# Mutations in a 91-residue minibinder against a Polymerase beta nucleotidyltransferase domain-containing protein

The target is a Polymerase beta nucleotidyltransferase domain-containing protein from Betaproteobacteria.

Target sequence: MSERLSTDQRQQTVRVLRCEGVVYALLFGSGAQGKLRFDSDVDIAVAGDRPLSPQTRYELISKLAAVTRRPVDLIDLRTARGVVYAKAMQGEELFCDSLRAKGEALFRRVSLVEEDLAFARRSFSMAQPRMFR

Starting minibinder, the first baseline: SNYKSVIVLVLVEPDKNGTEYTIVVGLRLKKGEEPVMVEVEVSVNLSDDEIAEIVIKELEKELGKELPDEVKELVRETVKEALEKVREQNQ

Every structure and every binding outcome below comes from computation; none has been measured.

## I7E and Q89E

I7 lies on the binder's first strand, its greasy side chain against target F107 and V110. Q89, on the second helix, has no steady contact with the target. Together, I7E and Q89E are predicted to diminish binding, so the baseline stays as it is. The binder shifts in the model; E7 still reaches F107 but loses V110 and comes near target E114. Two negative charges close together probably repel, a cost that new contacts elsewhere do not appear to repay.

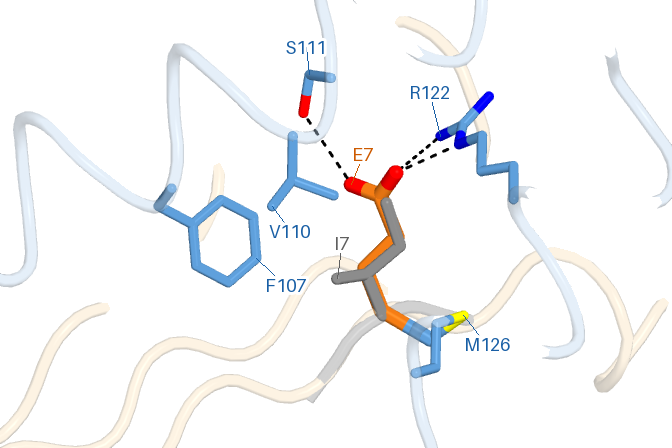
Close-up of I7E, with the old side chain in gray, the new one in orange and target residues including F107 and V110 in blue. In every panel, a dashed line is a polar contact in that particular model; only those that persist from model to model count as bonds in the text.

## V6T and G26R

V6 sits in a loop away from the target. G26, on strand 2, has no side chain and only grazes target F107. The pair is predicted to diminish binding strongly, and the baseline is kept. The model gives no reliable placement for this variant, so its contacts cannot be read. A long, charged arginine may fit poorly where glycine was, but V6T changes too and the two effects cannot be separated.

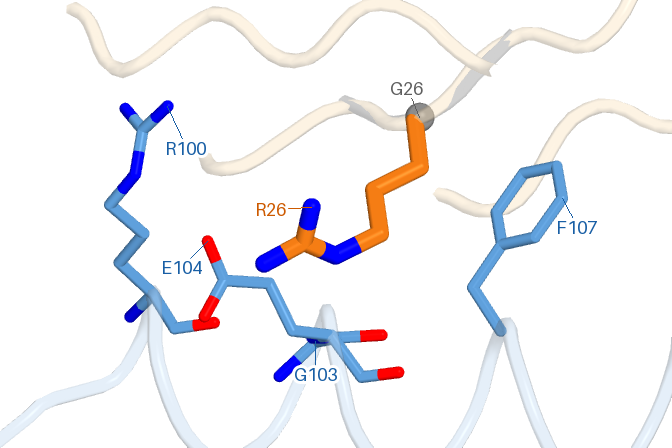
G26R laid onto the earlier design's pose, near target R100, G103, E104 and F107.

## E39R, L74M and E81V

E39, on strand 3, lightly touches target R100. L74, on helix 2, brushes target S123, while E81 on the same helix touches nothing. This triple variant is predicted to diminish binding, and the baseline carries on unchanged. R39 keeps only a light touch on R100, and M74 loses the one on S123. Placing a positive charge beside another is a plausible penalty, though the contacts alone do not settle which mutation matters.

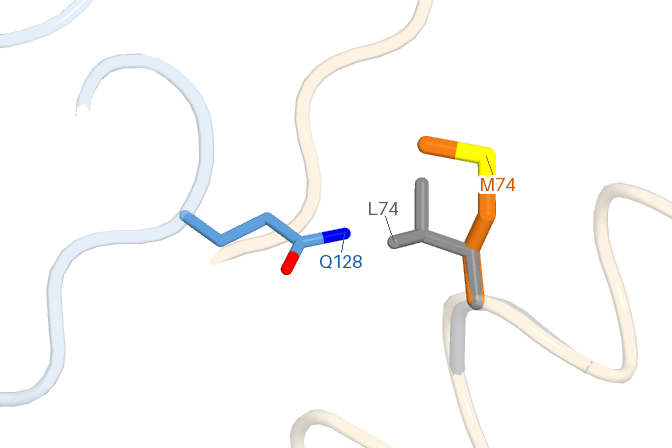
Close-up of L74M, with target Q128 drawn.

## V10I, E13L and A82M

Of these three positions, only E13 meets the target: from strand 1, it rests against L99. V10, on the same strand, and A82, on helix 2, have no steady contact. The variant is predicted to diminish binding, leaving the baseline in place. The pose shifts, and L13 touches L99 more lightly than E13 did. Swapping a charged residue for a greasy one therefore gains no visible contact here, but V10I and A82M may contribute to the loss.

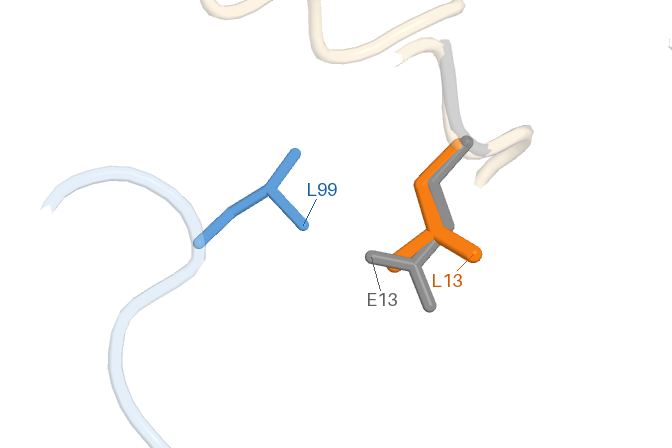
Close-up of E13L beside target L99.

## L9P and K85R

L9 is a greasy residue in the middle of strand 1, set against target L106 and F107. K85, on helix 2, is clear of the target. With both mutations, binding is predicted to diminish strongly; the baseline holds. No dependable pose emerges. Proline is a poor fit within a strand because it restricts the backbone and lacks the usual backbone hydrogen, so L9P is the likelier source of trouble, though K85R is not tested apart from it.

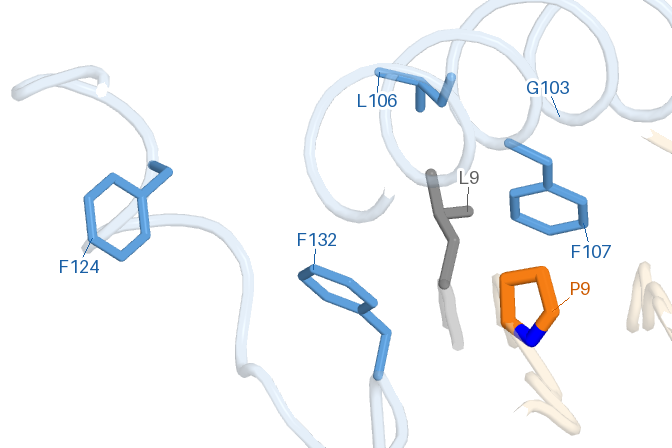
Close-up of L9P, with target G103, L106 and F107 among the residues drawn.

## K4L, L11K and G26Q

L11 extends from strand 1 to target L99, K102 and L106. K4, in a loop, has no steady contact, and G26 just grazes F107. Changing all three is predicted to diminish binding strongly, so none is carried forward. Again the model cannot place the binder reliably. L11K would put a positive charge near target K102 and give up a greasy side chain, a likely handicap, but the other two mutations share the result.

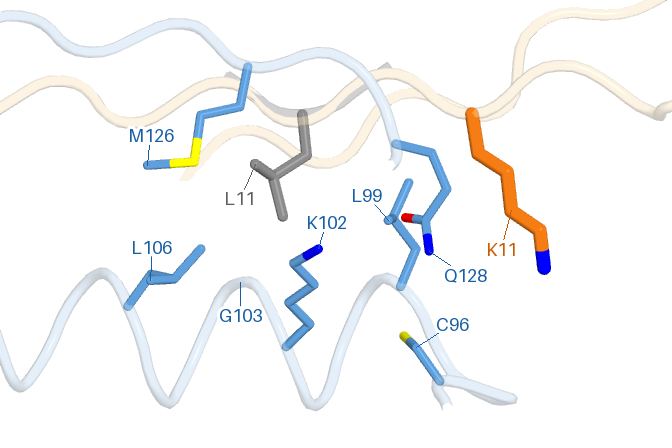
L11K laid onto the earlier design's pose, near target L99, K102 and L106.

## I7R and V12I

Position 7 changes again, this time from isoleucine to arginine; I7 touches F107 and V110. V12, also on strand 1, lightly touches L99. This variant is predicted to boost binding and becomes the new baseline, carrying R7 and I12 forward. R7 stays against F107 and forms a salt bridge with target E114, while I12 has no steady contact. The opposite charges offer a likely reason, and they contrast neatly with I7E, which brought a negative charge to the same neighbor. The pose also shifts, bringing L9 against G103.

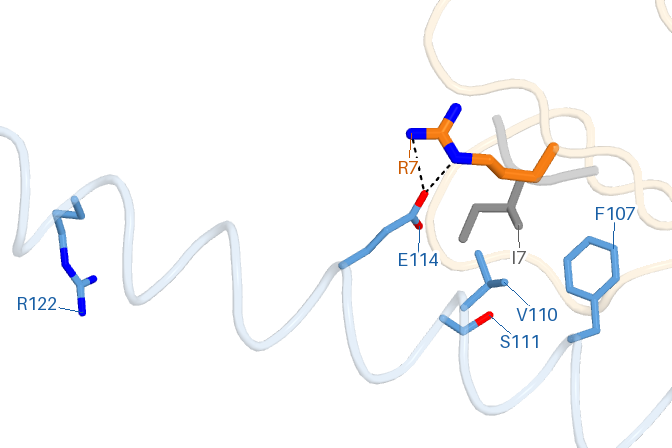
Close-up of I7R, with target F107, V110 and E114 among the residues drawn.

## G26L and D69E

In the new baseline, G26 still only grazes F107, and D69, on helix 2, is away from the target. The two mutations are predicted to leave binding about the same, and the baseline is retained. L26 now reaches G103, E104 and F107. Meanwhile M37, on strand 3, loses its backbone hydrogen bond to R100 and its contact with G103, though it gains side-chain contact with R100. The new greasy contacts and the lost hydrogen bond may roughly cancel.

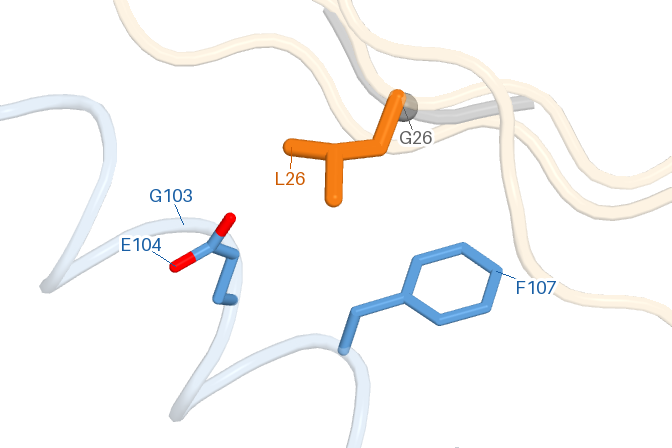
Close-up of G26L, with target G103, E104 and F107 drawn.

## R28A and P35F

R28, on strand 2, lies against F107 and, in this baseline, forms a salt bridge with E114. P35, in a loop, also touches F107. Replacing both is predicted to diminish binding strongly; the baseline does not change. A28 keeps contact with F107 but has no charge to pair with E114, and F35 loses steady contact altogether. R7 also leaves F107 as the pose moves. Losing the charge pair is a likely part of the cost, with P35F possibly adding to it.

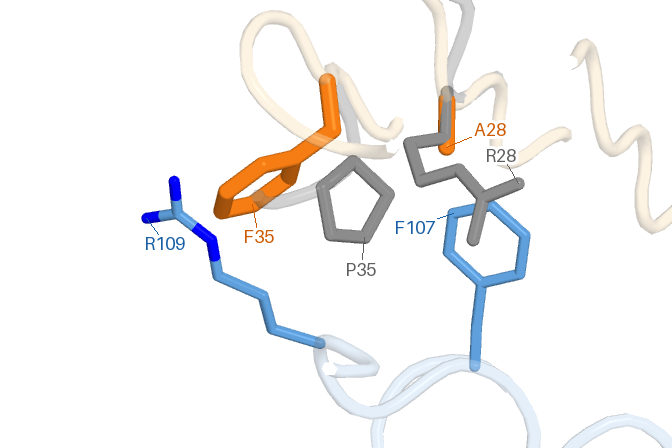
Close-up of R28A and P35F around target F107 and R109.

## L9Y and M37F

L9 now sits against G103 and F107. M37 makes a backbone hydrogen bond to R100, and its side chain lies along G103 and E104. L9Y and M37F together are predicted to diminish binding strongly, and the baseline remains. There is no trustworthy pose to show what the aromatic rings do. Both are bulkier than the side chains they replace, so crowding is plausible, but neither mutation can be blamed alone.

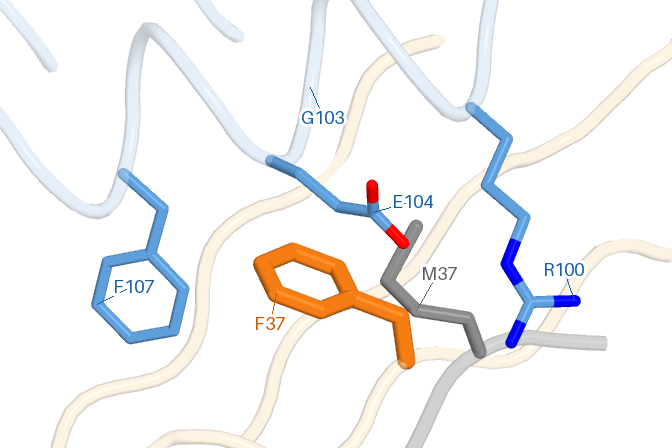
Close-up of M37F, with target R100, G103, E104 and F107 drawn.

## L27M and R28L

L27, on strand 2, only skims F107; its neighbor R28 touches F107 and pairs with E114. The variant is predicted to diminish binding strongly, so R28 and L27 stay in the baseline. M27 behaves much like L27, whereas L28 merely skims F107 and cannot form the salt bridge. M37's backbone hydrogen bond to R100 disappears too. A greasy side chain seems a poor substitute for arginine beside an acidic residue.

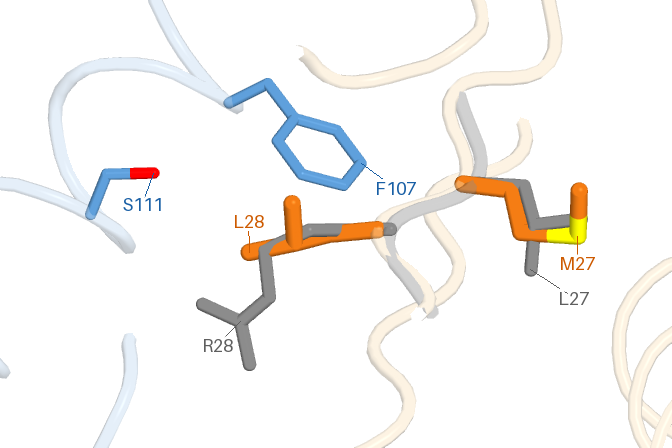
Close-up of R28L and L27M, with target F107 and S111 drawn.

## L9W and L11A

Both positions are on strand 1: L9 meets G103 and F107, and L11 meets L99, K102 and L106. The double variant is predicted to diminish binding strongly, and the baseline stands. The model finds no reliable arrangement. One mutation adds a large ring and the other trims a greasy side chain to a stub, so poor packing is a reasonable guess, without showing which change does more harm.

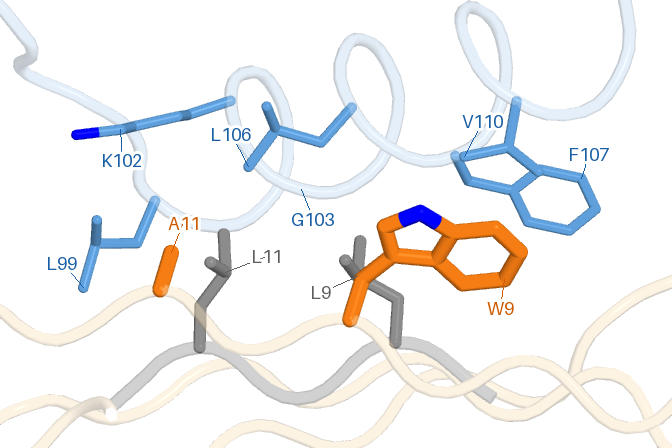
Close-up of L9W and L11A, with target L99, K102, L106 and F107 among the residues drawn.

## L11V, E13F and P35F

L11 again starts against L99, K102 and L106, E13 lightly touches L99, and P35 rests on F107. All three mutations together are predicted to diminish binding strongly; the baseline is kept. F13 gains L99 and K102, but V11 moves to F107, F35 only skims S111, and R7 loses F107. The bulky new rings may push the binder out of its earlier arrangement. The effect of L11V by itself remains open.

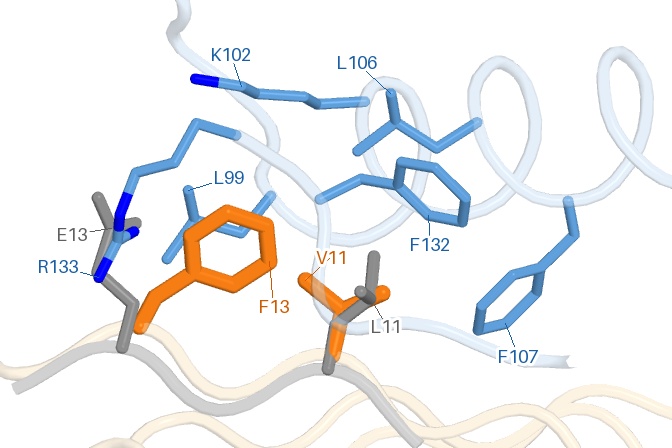
Close-up of L11V and E13F, with target L99, K102, L106 and F107 among the residues drawn.

## V8A and R28I

V8, on strand 1, lightly touches F107. R28 has both its F107 contact and its salt bridge with E114. The pair is predicted to diminish binding strongly, and neither mutation is adopted. I28 still touches F107, so that contact alone does not preserve predicted binding; the missing charge pair is a likely factor. The shifted pose also costs R7 its F107 contact and M37 its backbone hydrogen bond, and V8A may play a part.

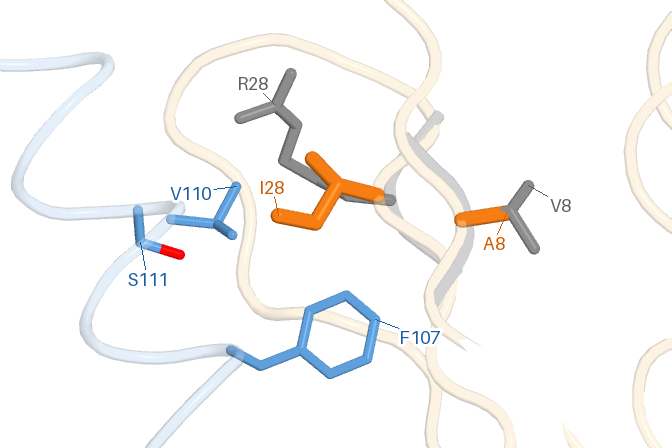
Close-up of R28I and V8A, with target F107, V110 and S111 drawn.

## E13G, M37I and L46E

E13 lightly touches L99, M37 holds R100 through its backbone and lies against G103 and E104, and L46, in a loop, has no steady contact. This variant is predicted to diminish binding, leaving the baseline as before. I37 keeps the hydrogen bond and E104 but loses G103, while G13 still touches L99 lightly. The branched isoleucine may fit less well than methionine, though the other two mutations leave that uncertain.

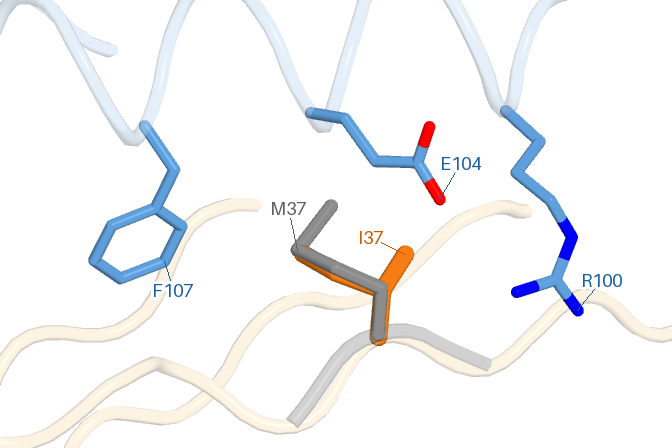
Close-up of M37I, with target R100, E104 and F107 drawn.

## L11V, P14L and K31R

L11 contacts L99, K102 and L106. P14, on strand 1, has no steady contact, and K31, in a loop, grazes E114 and A118. The three mutations together are predicted to boost binding and form the new baseline, with V11, L14 and R31 carried forward. Yet V11 keeps only L99, R31 makes the same light touches as K31, and L14 touches nothing. The contacts do not explain the gain, nor show which mutation brings it.

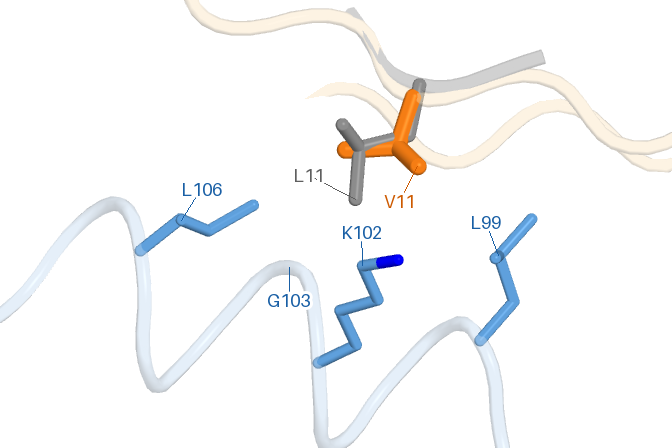
Close-up of L11V, with target L99, K102, G103 and L106 drawn.

## G26L, S43P and K65R

G26 grazes F107 in the updated baseline, while S43, on strand 3, and K65, in a loop, are clear of the target. Predicted binding stays about the same, so the baseline is unchanged. L26 again gains G103, E104 and F107, and M37 again gives up its backbone hydrogen bond to R100. As before, the gain and loss plausibly offset each other.

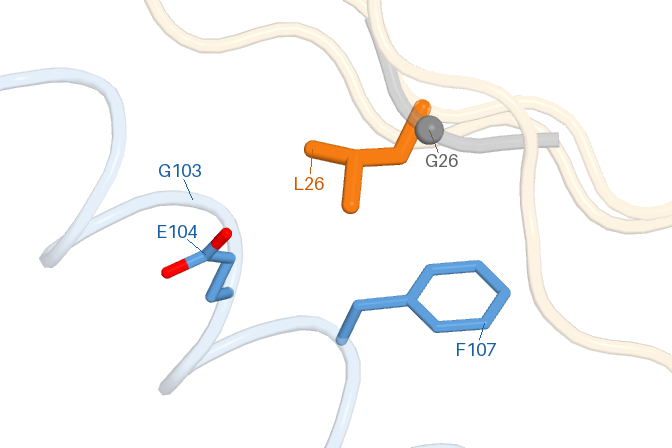
Close-up of G26L in this variant, with target G103, E104 and F107 drawn.

## E13A and G26L

E13 now rests firmly on L99, and G26 still grazes F107. The double variant is predicted to leave binding about the same; neither mutation enters the baseline. The small A13 keeps the L99 contact, suggesting that glutamate's charge is not essential there. L26 brings the same exchange as before: more greasy contact, but no M37 backbone hydrogen bond.

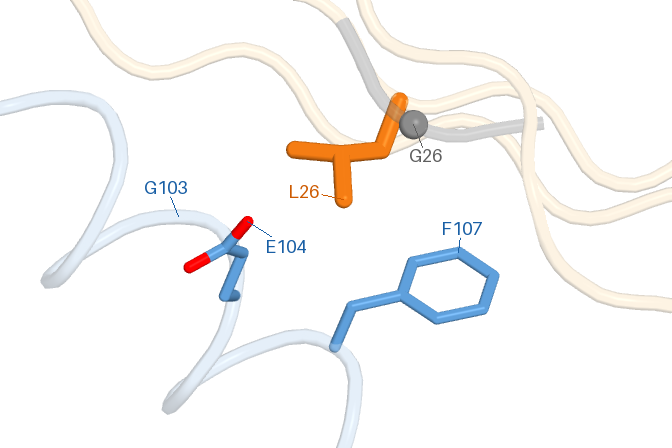
Close-up of G26L in the variant with E13A, with target G103, E104 and F107 drawn.

## R7Y, I12Y and G26Y

R7 lies on F107 and pairs with E114; I12 skims L99, and G26 skims F107. Three tyrosines at once are predicted to diminish binding strongly, so the baseline is retained. No dependable pose appears. Tyrosine cannot replace arginine's positive charge, a likely loss at position 7, but the added bulk at all three sites prevents a clean assignment.

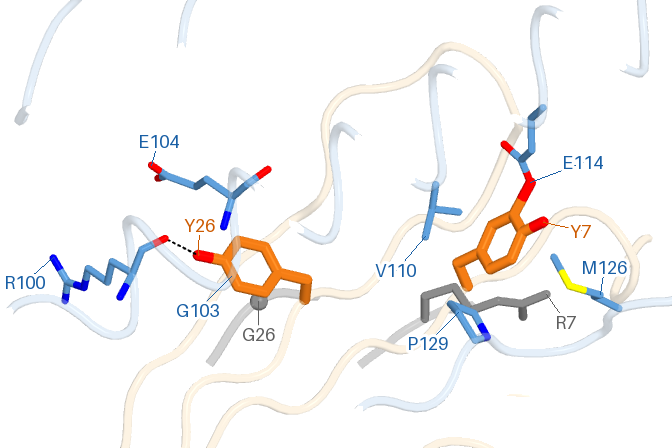
Close-up of R7Y and G26Y, with target G103, E104, V110 and E114 among the residues drawn.

## The final design

The overall best by prediction is the baseline carrying I7R, L11V, V12I, P14L and K31R.

Final minibinder: SNYKSVRVLVVIELDKNGTEYTIVVGLRLKRGEEPVMVEVEVSVNLSDDEIAEIVIKELEKELGKELPDEVKELVRETVKEALEKVREQNQ

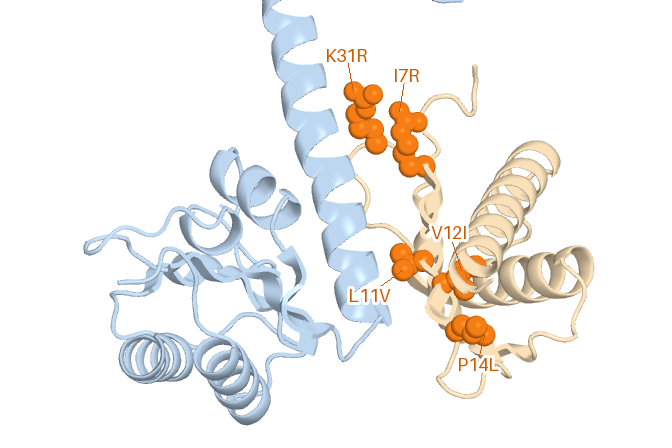
The whole final complex, with the target in pale blue, the binder in pale orange and the side chains that differ from the start as orange spheres.

## What this target wants from a binder

The predictions favor positive charge facing target E114. Arginine at position 7 pairs with it while touching F107; glutamate there fares worse. R28 is a second partner for E114, and every variant replacing it with alanine, leucine or isoleucine fares much worse, although always alongside another mutation.

Beside F107, L106 and G103, the predictions favor keeping leucine at position 9. Proline, tyrosine and tryptophan all fare badly, again in combinations. Near L99, valine at position 11 belongs to the best design, but it also appears in a poor variant, so its own value is unproven. Lysine and alanine there appear only in poor combinations. At position 13, glutamate serves well and alanine is tolerated alongside G26L; leucine, phenylalanine and glycine bring no demonstrated benefit.

M37 is worth keeping for its contacts with G103 and E104 and its backbone hydrogen bond to R100. At position 26, leucine is neutral, while arginine, glutamine and tyrosine occur only in much weaker variants. P35 is also best left alone, since both variants with phenylalanine there fare much worse. Overall, the predictions favor well-fitted greasy contacts and arginines facing E114, and they caution against negative charge near that residue, or extra bulk that may disturb the fit.